# Antibody Fv designs against the putative mRNA interferase YoeB

Target, bacterial YoeB: MEEKQPTFEIIYSKEFFSDLKIHKQSGNKQILKKIDTFLDELEETPTKGTGQTEPLKGYGERNVYSKRINGKHRFIYEVFEEEKKVEVLSAFGHYNDK

Starting Fv, with heavy and light chains each numbered sequentially: VH: QVQLQESGPGLVKPSETLSLTCTVSGGSLSEDNLLVGWIRQPPGKGLEWIGSILVYGLSSYNPSLKSRVTISVDTSKNQFSLKMNSMTAADTAVYYCARGYWKISDRINSSGDPSFEYWGQGTLVTVSS VL: QSALTQPPSVSGAPGQRVAISCTGSSANVRAGFSVHWYQQLPRTAPKLLIYGNNKRPSGVPDRFSGSQSGTSASLVITGLQPEDEADYFCQSLEGSRSPGVFGTGTKVTVL

The predicted pose of the binder on its target:
């Protein structure tokens, strides 16, 4: 049958669902649309794509990446290459905005 | 017990827009990982998924219908809805609303492709002039 | 839509075993995505029968079982009963975000 490149399964953290709720309630539809675009990219090529995709340091052995939603918010996720999974960790704030 | 009930017109003229509402009772639409959606079944035929939405914003739609379908949620009314433009006779079907959940991640051991656990009774929509 | 393929009908006498196949593509059934099964009695809404390939919701008899291997899944009914005469649909994700790929449906007839 037809064969596609292995598709990554996307799994969602509790924090990500909470972040979606915040963005929905703020009424910013462009943020939600950008997140939707990033999720499509993760399914095929999690280490590439839009949003100035970059690996993050400071996570030790974890393969954590970010994509830029806008100036204020980042989309943070972890790639499990062997398992073909991506866990979305957060979509609110900037990881250096502590 | 969670119950879902479809409401809306049973007859729609060709080229017009269908609007259906699903009212949820015995449960709420405020859970972060809740998935709701619409499935239809033409008389004597199989099930066709129309689309689904996470209550707080992420939606997906059947590619063959995507250009004319919108699903929305009103958590304050415990309702979600289907809007489908440009109806034709081929759209005559029983329309069901349904709900399920995305499982919350437990890191790499997460699984839980959503299933539709709760269904409305269905409402027949006929497209006729 | 990339429907999951099922035989249009199967039949069996009361007490017998029937099996319903559900065949997908590498984008849905193969990728570790679960297959769910629904029973639809005449003029009723579908009801979740099997989820996660092989798990039964409360109230579903253990004569219903499911399995998945490769791009194919199977629903097995043992000890076939007259009330099992219904349409059966499989369902899976397509890709990682589309929960709504349904099978073409199988009518089970009890002879």
């Amino acid at each position: 049958m037809e064969e596609k490149q292995p598709t990554f399964e996307i799994i969602y953290s509790k924090e990500f669902f909470s972040d979606l709720k915040i963005h929905k309630q703020s009424g910013n539809k462009q943020i939600l649309k950008k997140i939707d675009t990033f999720l499509d990219e993760l399914e095929e090529t999690p280490t590439k794509g839009t949003g100035q995709t970059e690996p993050l340091k400071g996570y030790g052995e974890r393969n954590v990446y970010s994509k830029r939603i806008n100036g204020k918010h980042r989309f943070i996720y972890e790639v499990f290459e062997e398992e073909k999974k991506v866990e979305v960790l957060s979509a609110f704030g900037h990881y250096n905005d502590k | 017990q969670v119950q879902l009930q479809e409401s809306g017109p049973g007859l729609v003229k060709p080229s017009e827009t269908l609007s259906l509402t699903c009212t949820v009772s015995g449960g709420s639409l405020s859970e972060d990982n809740l998935l709701v959606g619409w499935i239809r079944q033409p008389p004597g035929k199989g099930l066709e998924w129309i689309g689904s939405i996470l209550v707080y914003g992420l939606s997906s739609y059947n590619p063959s219908l995507k250009s004319r379908v919108t699903i929305s949620v009103d958590t304050s009314k415990n309702q979600f809805s289907l809007k489908m433009n440009s109806m034709t006779a081929a759209d005559t079907a029983v329309y069901y609303c349904a709900r399920g959940y995305w499982k919350i991640s437990d890191r790499i051991n997460s699984s839980g492709d959503p299933s539709f656990e709760y269904w409305g009774q269905g409402t027949l929509v006929t497209v006729s002039s | 839509q990339s429907a999951l393929t099922q035989p249009p009908s199967v039949s069996g006498a009361p007490g017998q075993r029937v099996a319903i196949s559900c065949t997908g593509s590498s984008a849905n059934v193969r990728a570790g995505f679960s297959v769910h099964w629904y029973q639809q009695l005449p003029r009723t809404a579908p009801k979740l029968l099997i989820y996660g390939n092989n798990k039964r919701p409360s109230g579903v008899p253990d004569r219903f079982s499911g399995s998945q291997s490769g791009t194919s899944a199977s629903l097995v009914i043992t000890g076939l009963q007259p009330e099992d005469e219904a349409d059966y649909f499989c369902q899976s994700l397509e890709g990682s975000r589309s929960p709504g790929v349904f099978g073409t449906g199988t009518k089970v007839t009890v002879l």

All structures and binding changes are computational predictions, and none has been confirmed by measurement.

## Design 1

Heavy p.Tyr56Asn with heavy p.Gly100Ala is predicted to make the binder far less sticky toward the target. In the parent sequence, Tyr56 rests against target Lys21 and Lys24, while Gly100 has no stable contact. Asparagine probably cannot cover those long lysine side chains as a ring does. The variant has no reliable pose, however, and either substitution could be responsible.

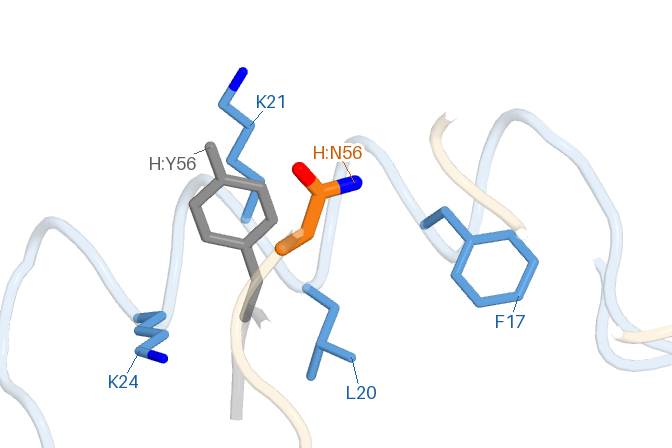
Heavy p.Tyr56Asn near target Lys21 and Lys24, with the old side chain gray, the new one orange and target residues blue. Dashes in these pictures mark polar contacts in a single prediction; the text counts only contacts that most of the models share.

## Design 2

Modelling places light p.Ser26Arg with light p.Arg97Gln below the parent sequence. Ser26 makes no lasting contact, but Arg97 lies against target Ile10 and Leu39 and forms salt bridges with target Asp36 and Asp40. No dependable pose emerges. Neutral glutamine cannot pair with these charges, a plausible cause of the decline.

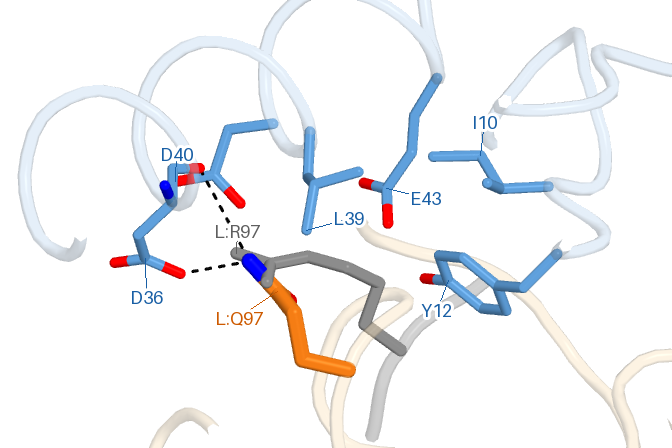
Light p.Arg97Gln near target Ile10, Asp36, Leu39 and Asp40.

## Design 3

Versus the parent sequence, heavy p.Tyr56Asn with light p.Arg97His is predicted to be a much weaker binder. Its placement is uncertain. Heavy 56 again gives up the ring beside the target lysines, and histidine, shorter and mostly uncharged, seems a poor replacement for arginine beside target Asp36 and Asp40.

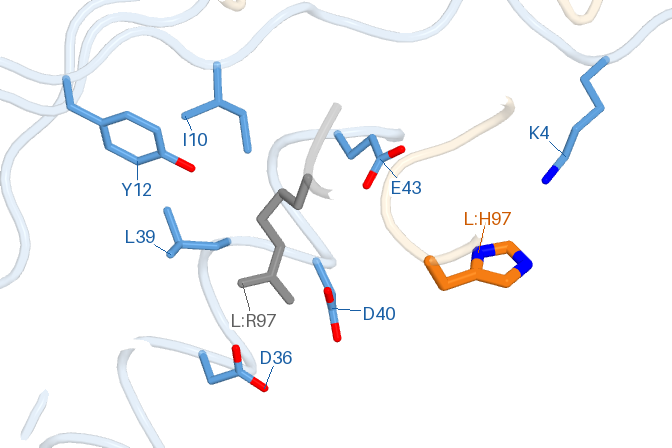
Light p.Arg97His, laid onto the earlier design's pose, near target Asp36, Leu39 and Asp40.

## Design 4

Heavy p.Asp32Tyr with heavy p.Ile108Trp loses to the parent sequence on predicted affinity. Asp32 touches target Phe17 and pairs with target Lys21. Ile108 sits against target Phe80 and Glu83, its backbone hydrogen bonding to target Lys85. Either bulky ring might crowd its site, but without a trustworthy pose the cause stays open.

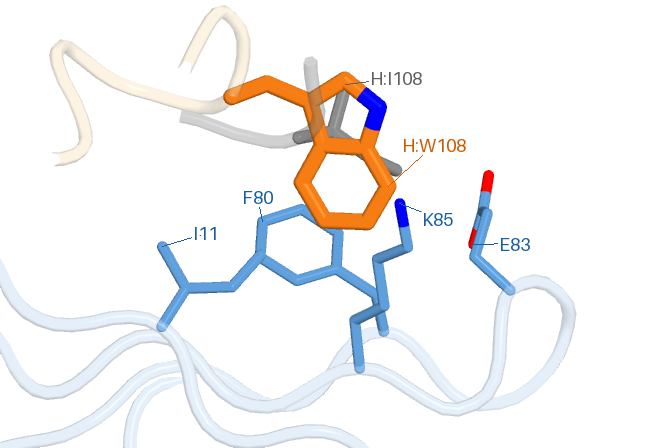
Heavy p.Ile108Trp near target Phe80, Glu83 and Lys85.

## Design 5

Heavy p.Leu54Ile with light p.Ser26Gln gives essentially no change in computed affinity. Isoleucine keeps leucine's hydrophobic contact with target Phe17. Gln26 adds a hydrogen bond to target Gln5, while heavy Arg107 loses its packing against target Phe80. These shifts may offset each other, and the starting sequence remains the parent.

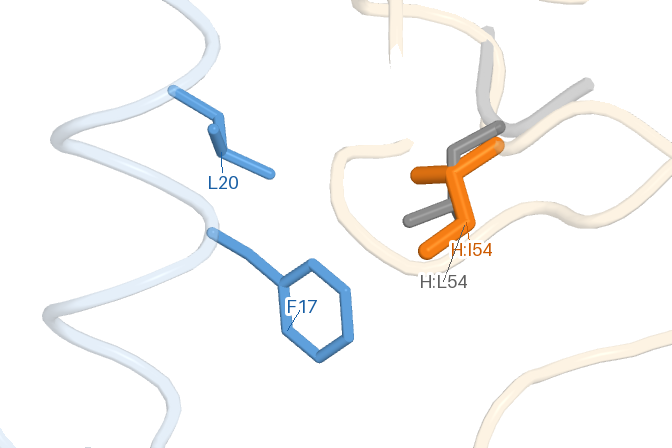
Heavy p.Leu54Ile near target Phe17 and Leu20.

## Design 6

Heavy p.Tyr56Lys with heavy p.Ser110His is expected to leave the binder much less sticky than the parent sequence. Ser110 normally hydrogen bonds through its backbone to target Lys85, and the variant cannot be placed with confidence. Lys56 would bring positive charge to target Lys21 and Lys24. Every replacement of Tyr56 so far accompanies a large decline, suggesting that the ring matters.

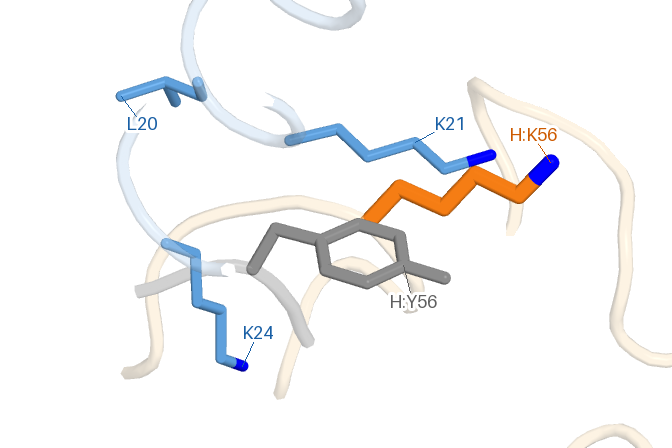
Heavy p.Tyr56Lys near target Leu20, Lys21 and Lys24.

## Design 7

The calculation puts heavy p.Ile108Arg with heavy p.Gly112Ser above the parent sequence. Arg108 retains isoleucine's contacts with target Phe80, Glu83 and Lys85 and adds a salt bridge to Glu83. Its flexible, charged side chain seems suited to this partly aromatic, partly acidic patch.

Where Gly112 had no stable contact, Ser112 hydrogen bonds through its backbone to target Glu9 and also bonds to the backbone of target Ile10. Either substitution may contribute, and both enter the parent sequence.

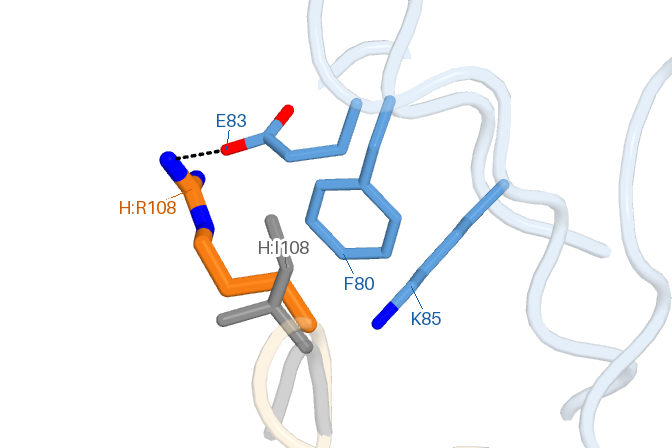
Heavy p.Ile108Arg near target Phe80, Glu83 and Lys85.

## Design 8

Compared with the new parent, heavy p.Gly57Ile with heavy p.Leu58Phe is predicted to bind far more weakly. Leu58 nestles among target Phe16, Leu20, Asp36 and Leu39, while Gly57 has no steady partner. No reliable pose is found. Phenylalanine may overfill this largely hydrophobic site, or isoleucine may distort a turn that needs glycine.

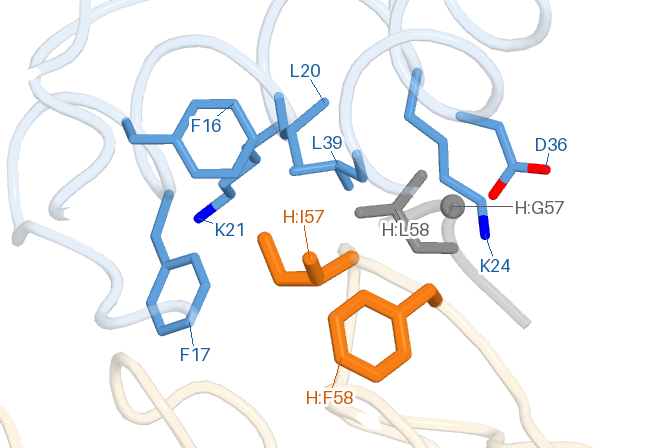
Heavy p.Leu58Phe and p.Gly57Ile near target Phe16, Leu20, Asp36 and Leu39.

## Design 9

Heavy p.Pro114Val with light p.Phe33Tyr beats the parent sequence on predicted affinity. Neither residue at heavy 114 holds a target contact, and Tyr33 leans on target Glu9 as phenylalanine did.

Elsewhere, heavy Tyr56 gains target Leu20 and the light Ser26 backbone bonds to target Gln5. Light Ser96 loses its packing and backbone bond to target Glu43, and light Arg97 loses a bond to the target Asp36 backbone. These mixed changes do not explain the gain. Both substitutions carry forward.

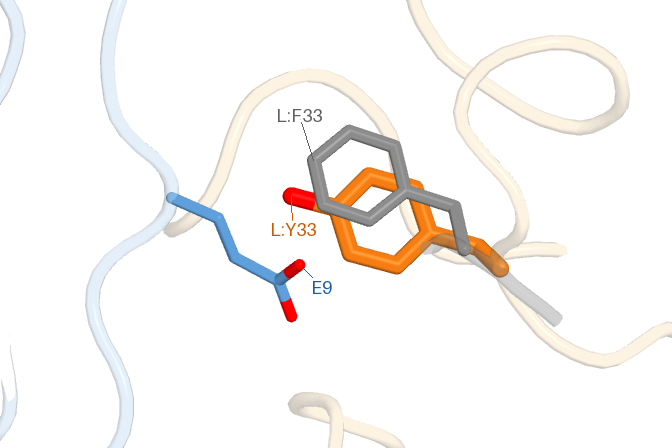
Light p.Phe33Tyr beside target Glu9.

## Design 10

Heavy p.Ile104Ser with heavy p.Arg107Glu shows a loss in computed affinity. Ile104 covers target Ser13, Lys14 and Phe17, whereas the smaller serine reaches only Phe17. Arg107, although close to target Arg62, forms a salt bridge with target Glu78 and rests on target Phe80. Glu107 keeps no stable contact. Lost packing and lost charge pairing probably both count.

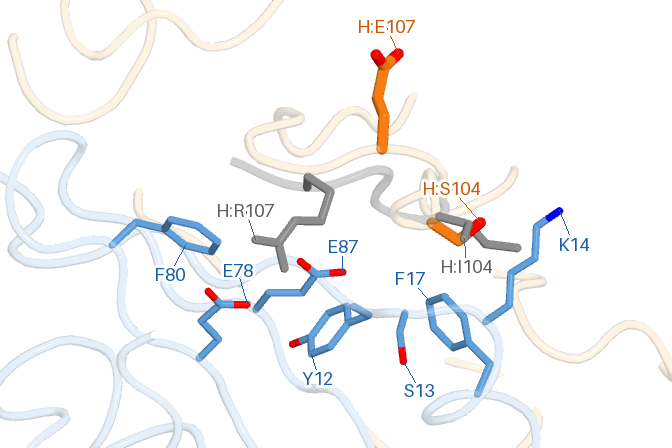
Heavy p.Ile104Ser and p.Arg107Glu near target Lys14, Phe17, Glu78 and Phe80.

## Design 11

Heavy p.Asp32Gly with heavy p.Lys103Pro makes the binder stickier than the parent sequence in the model. Glycine gives up aspartate's salt bridge to target Lys21 and hydrogen bond to target Ser18, and only grazes target Phe17. Pro103, like lysine, just brushes target Tyr12 and Phe17.

Heavy Ser112 gains packing and another hydrogen bond with target Glu9, and light Ser96 recovers its backbone bond to target Glu43, though light Ser26 releases target Gln5. The benefit may be indirect, perhaps from proline stiffening CDR-H3. Both substitutions join the parent sequence.

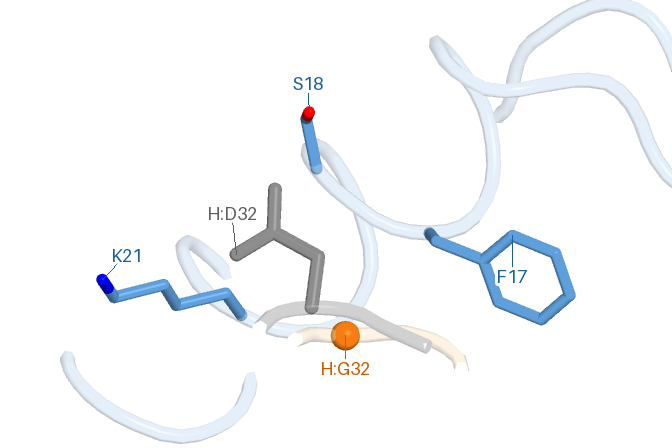
Heavy p.Asp32Gly near target Phe17, Ser18 and Lys21.

## Design 12

Prediction ranks heavy p.Ser105Val with light p.Ser96Asn below the updated parent. Val105 preserves the backbone pairing with target Tyr12 and the packing on target Ile11 and Tyr12. Lacking a hydroxyl, it loses serine's bonds to target Glu87 and the Tyr12 backbone.

Asn96 trades a backbone bond to target Glu43 for bonds to the backbones of target Phe8 and Ile10, and light Ser25 and Ser26 pick up target Glu2. The missing hydroxyl may outweigh these additions.

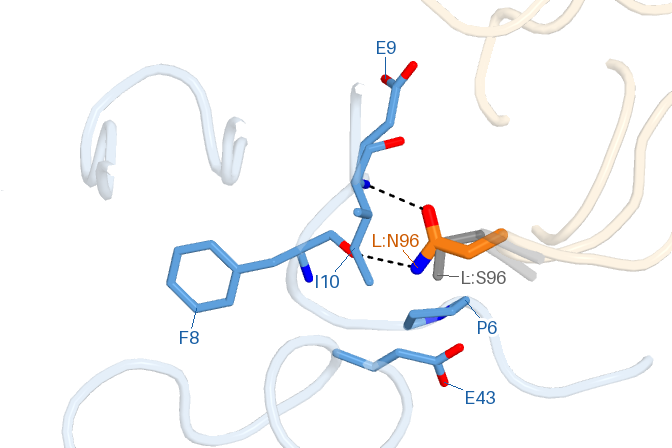
Light p.Ser96Asn near target Phe8, Glu9, Ile10 and Glu43.

## Design 13

Versus the parent sequence, heavy p.Arg107Ala with heavy p.Ser112Arg is expected to be a much weaker binder. Alanine reaches neither target Glu78 nor Phe80. Arg112 forms a salt bridge with target Glu9 but loses serine's hydrogen bonds to target Glu9 and Ile10, and heavy Ser110 releases target Lys85. One new charge pair apparently cannot replace this network.

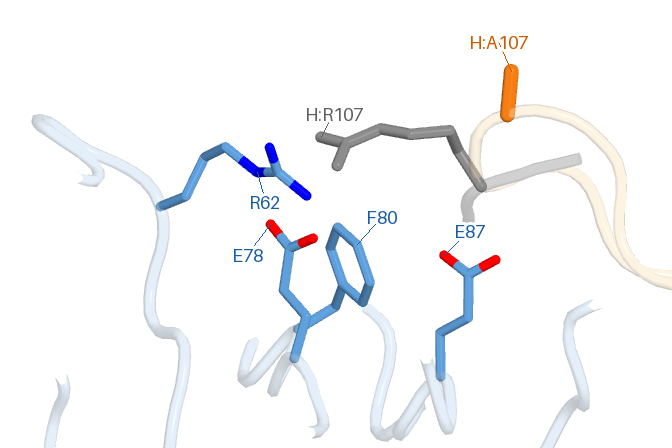
Heavy p.Arg107Ala near target Arg62, Glu78 and Phe80.

## Design 14

Heavy p.Ser110Trp with light p.Ala27Arg roughly ties with the parent sequence on predicted affinity. Trp110 exchanges the backbone bond to target Lys85 for packing on target Ile11, Phe80, Glu83 and Lys85. Arg27 lies against target Lys4 and Pro6, which alanine only skims, and pairs with target Glu43.

Meanwhile, heavy Arg108 loses target Phe80 and heavy Ser112 loses its bond to target Ile10. The new contacts seem to come at the expense of existing ones, and neither substitution is kept.

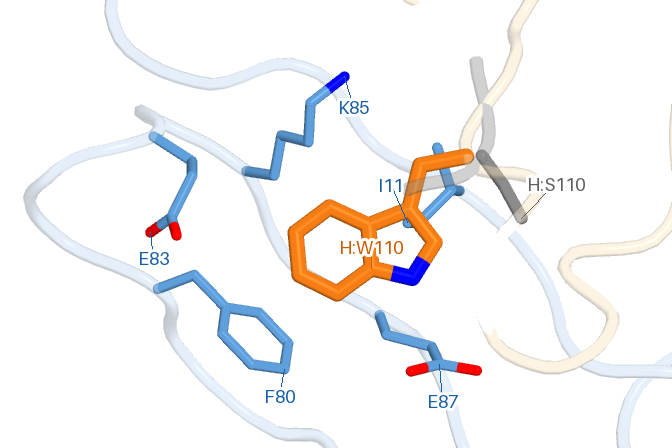
Heavy p.Ser110Trp near target Ile11, Phe80, Glu83 and Lys85.

## Design 15

Heavy p.Leu54Tyr with heavy p.Arg107Lys gives a large loss in computed affinity. Tyr54 keeps target Phe17 and adds target Leu20. Lys107 remains positive, yet loses target Glu78 and Phe80 and only brushes target Ile11 and Glu87. Arginine's reach and flat guanidinium group may therefore matter beyond charge, although a cost from Tyr54 cannot be excluded.

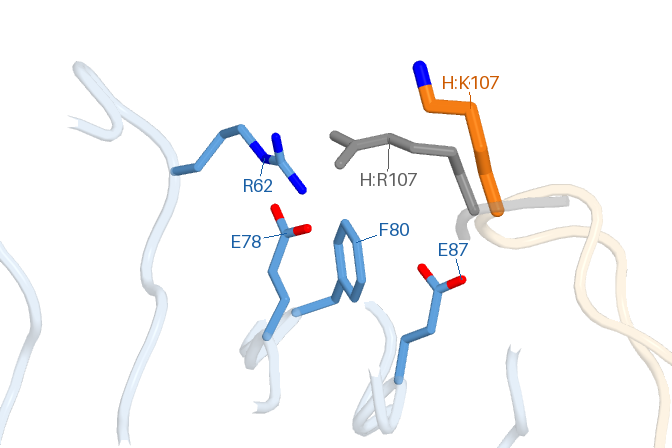
Heavy p.Arg107Lys near target Glu78, Phe80 and Glu87.

## Final sequence and target preferences

Design 11 is the best overall: VH: QVQLQESGPGLVKPSETLSLTCTVSGGSLSEGNLLVGWIRQPPGKGLEWIGSILVYGLSSYNPSLKSRVTISVDTSKNQFSLKMNSMTAADTAVYYCARGYWPISDRRNSSSDVSFEYWGQGTLVTVSS VL: QSALTQPPSVSGAPGQRVAISCTGSSANVRAGYSVHWYQQLPRTAPKLLIYGNNKRPSGVPDRFSGSQSGTSASLVITGLQPEDEADYFCQSLEGSRSPGVFGTGTKVTVL

It carries heavy p.Asp32Gly, p.Lys103Pro, p.Ile108Arg, p.Gly112Ser and p.Pro114Val, plus light p.Phe33Tyr. It is predicted to bind far better than the start, with a confidently modelled interface.

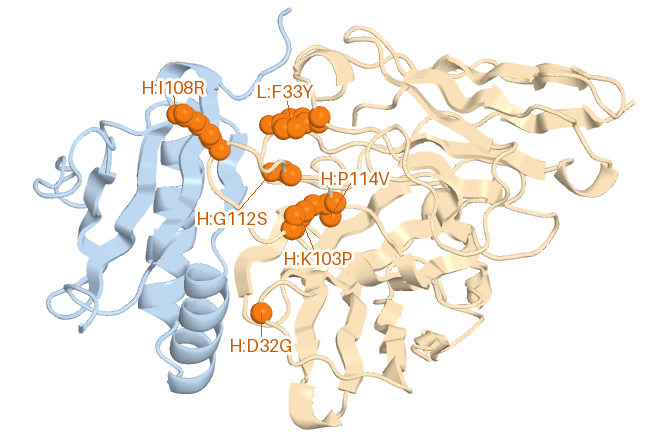
The final complex, with the target pale blue, the binder pale orange and side chains that differ from the start as orange spheres.

Because substitutions come in pairs, preferences at single positions are inferences. Along the target helix spanning Phe16 to Lys24, the predictions favor hydrophobic cover: tyrosine at heavy 56, leucine or isoleucine at heavy 54, leucine at heavy 58 and isoleucine at heavy 104. Heavy Trp102, never varied, also covers target Tyr12 and Phe17.

Along the target strand from Glu9 to Tyr12, they favor small hydrogen-bonding serines at heavy 105 and 112, with light Ser96 and Tyr33 alongside. Acidic sites appear to want arginine: heavy 107 for target Glu78, heavy 108 for target Glu83, and light 97 for target Asp36 and Asp40.

The predictions argue against replacing heavy Tyr56, heavy Arg107 or light Arg97, enlarging heavy 57 and 58 together, or adding contacts at the cost of the serines' hydrogen bonds.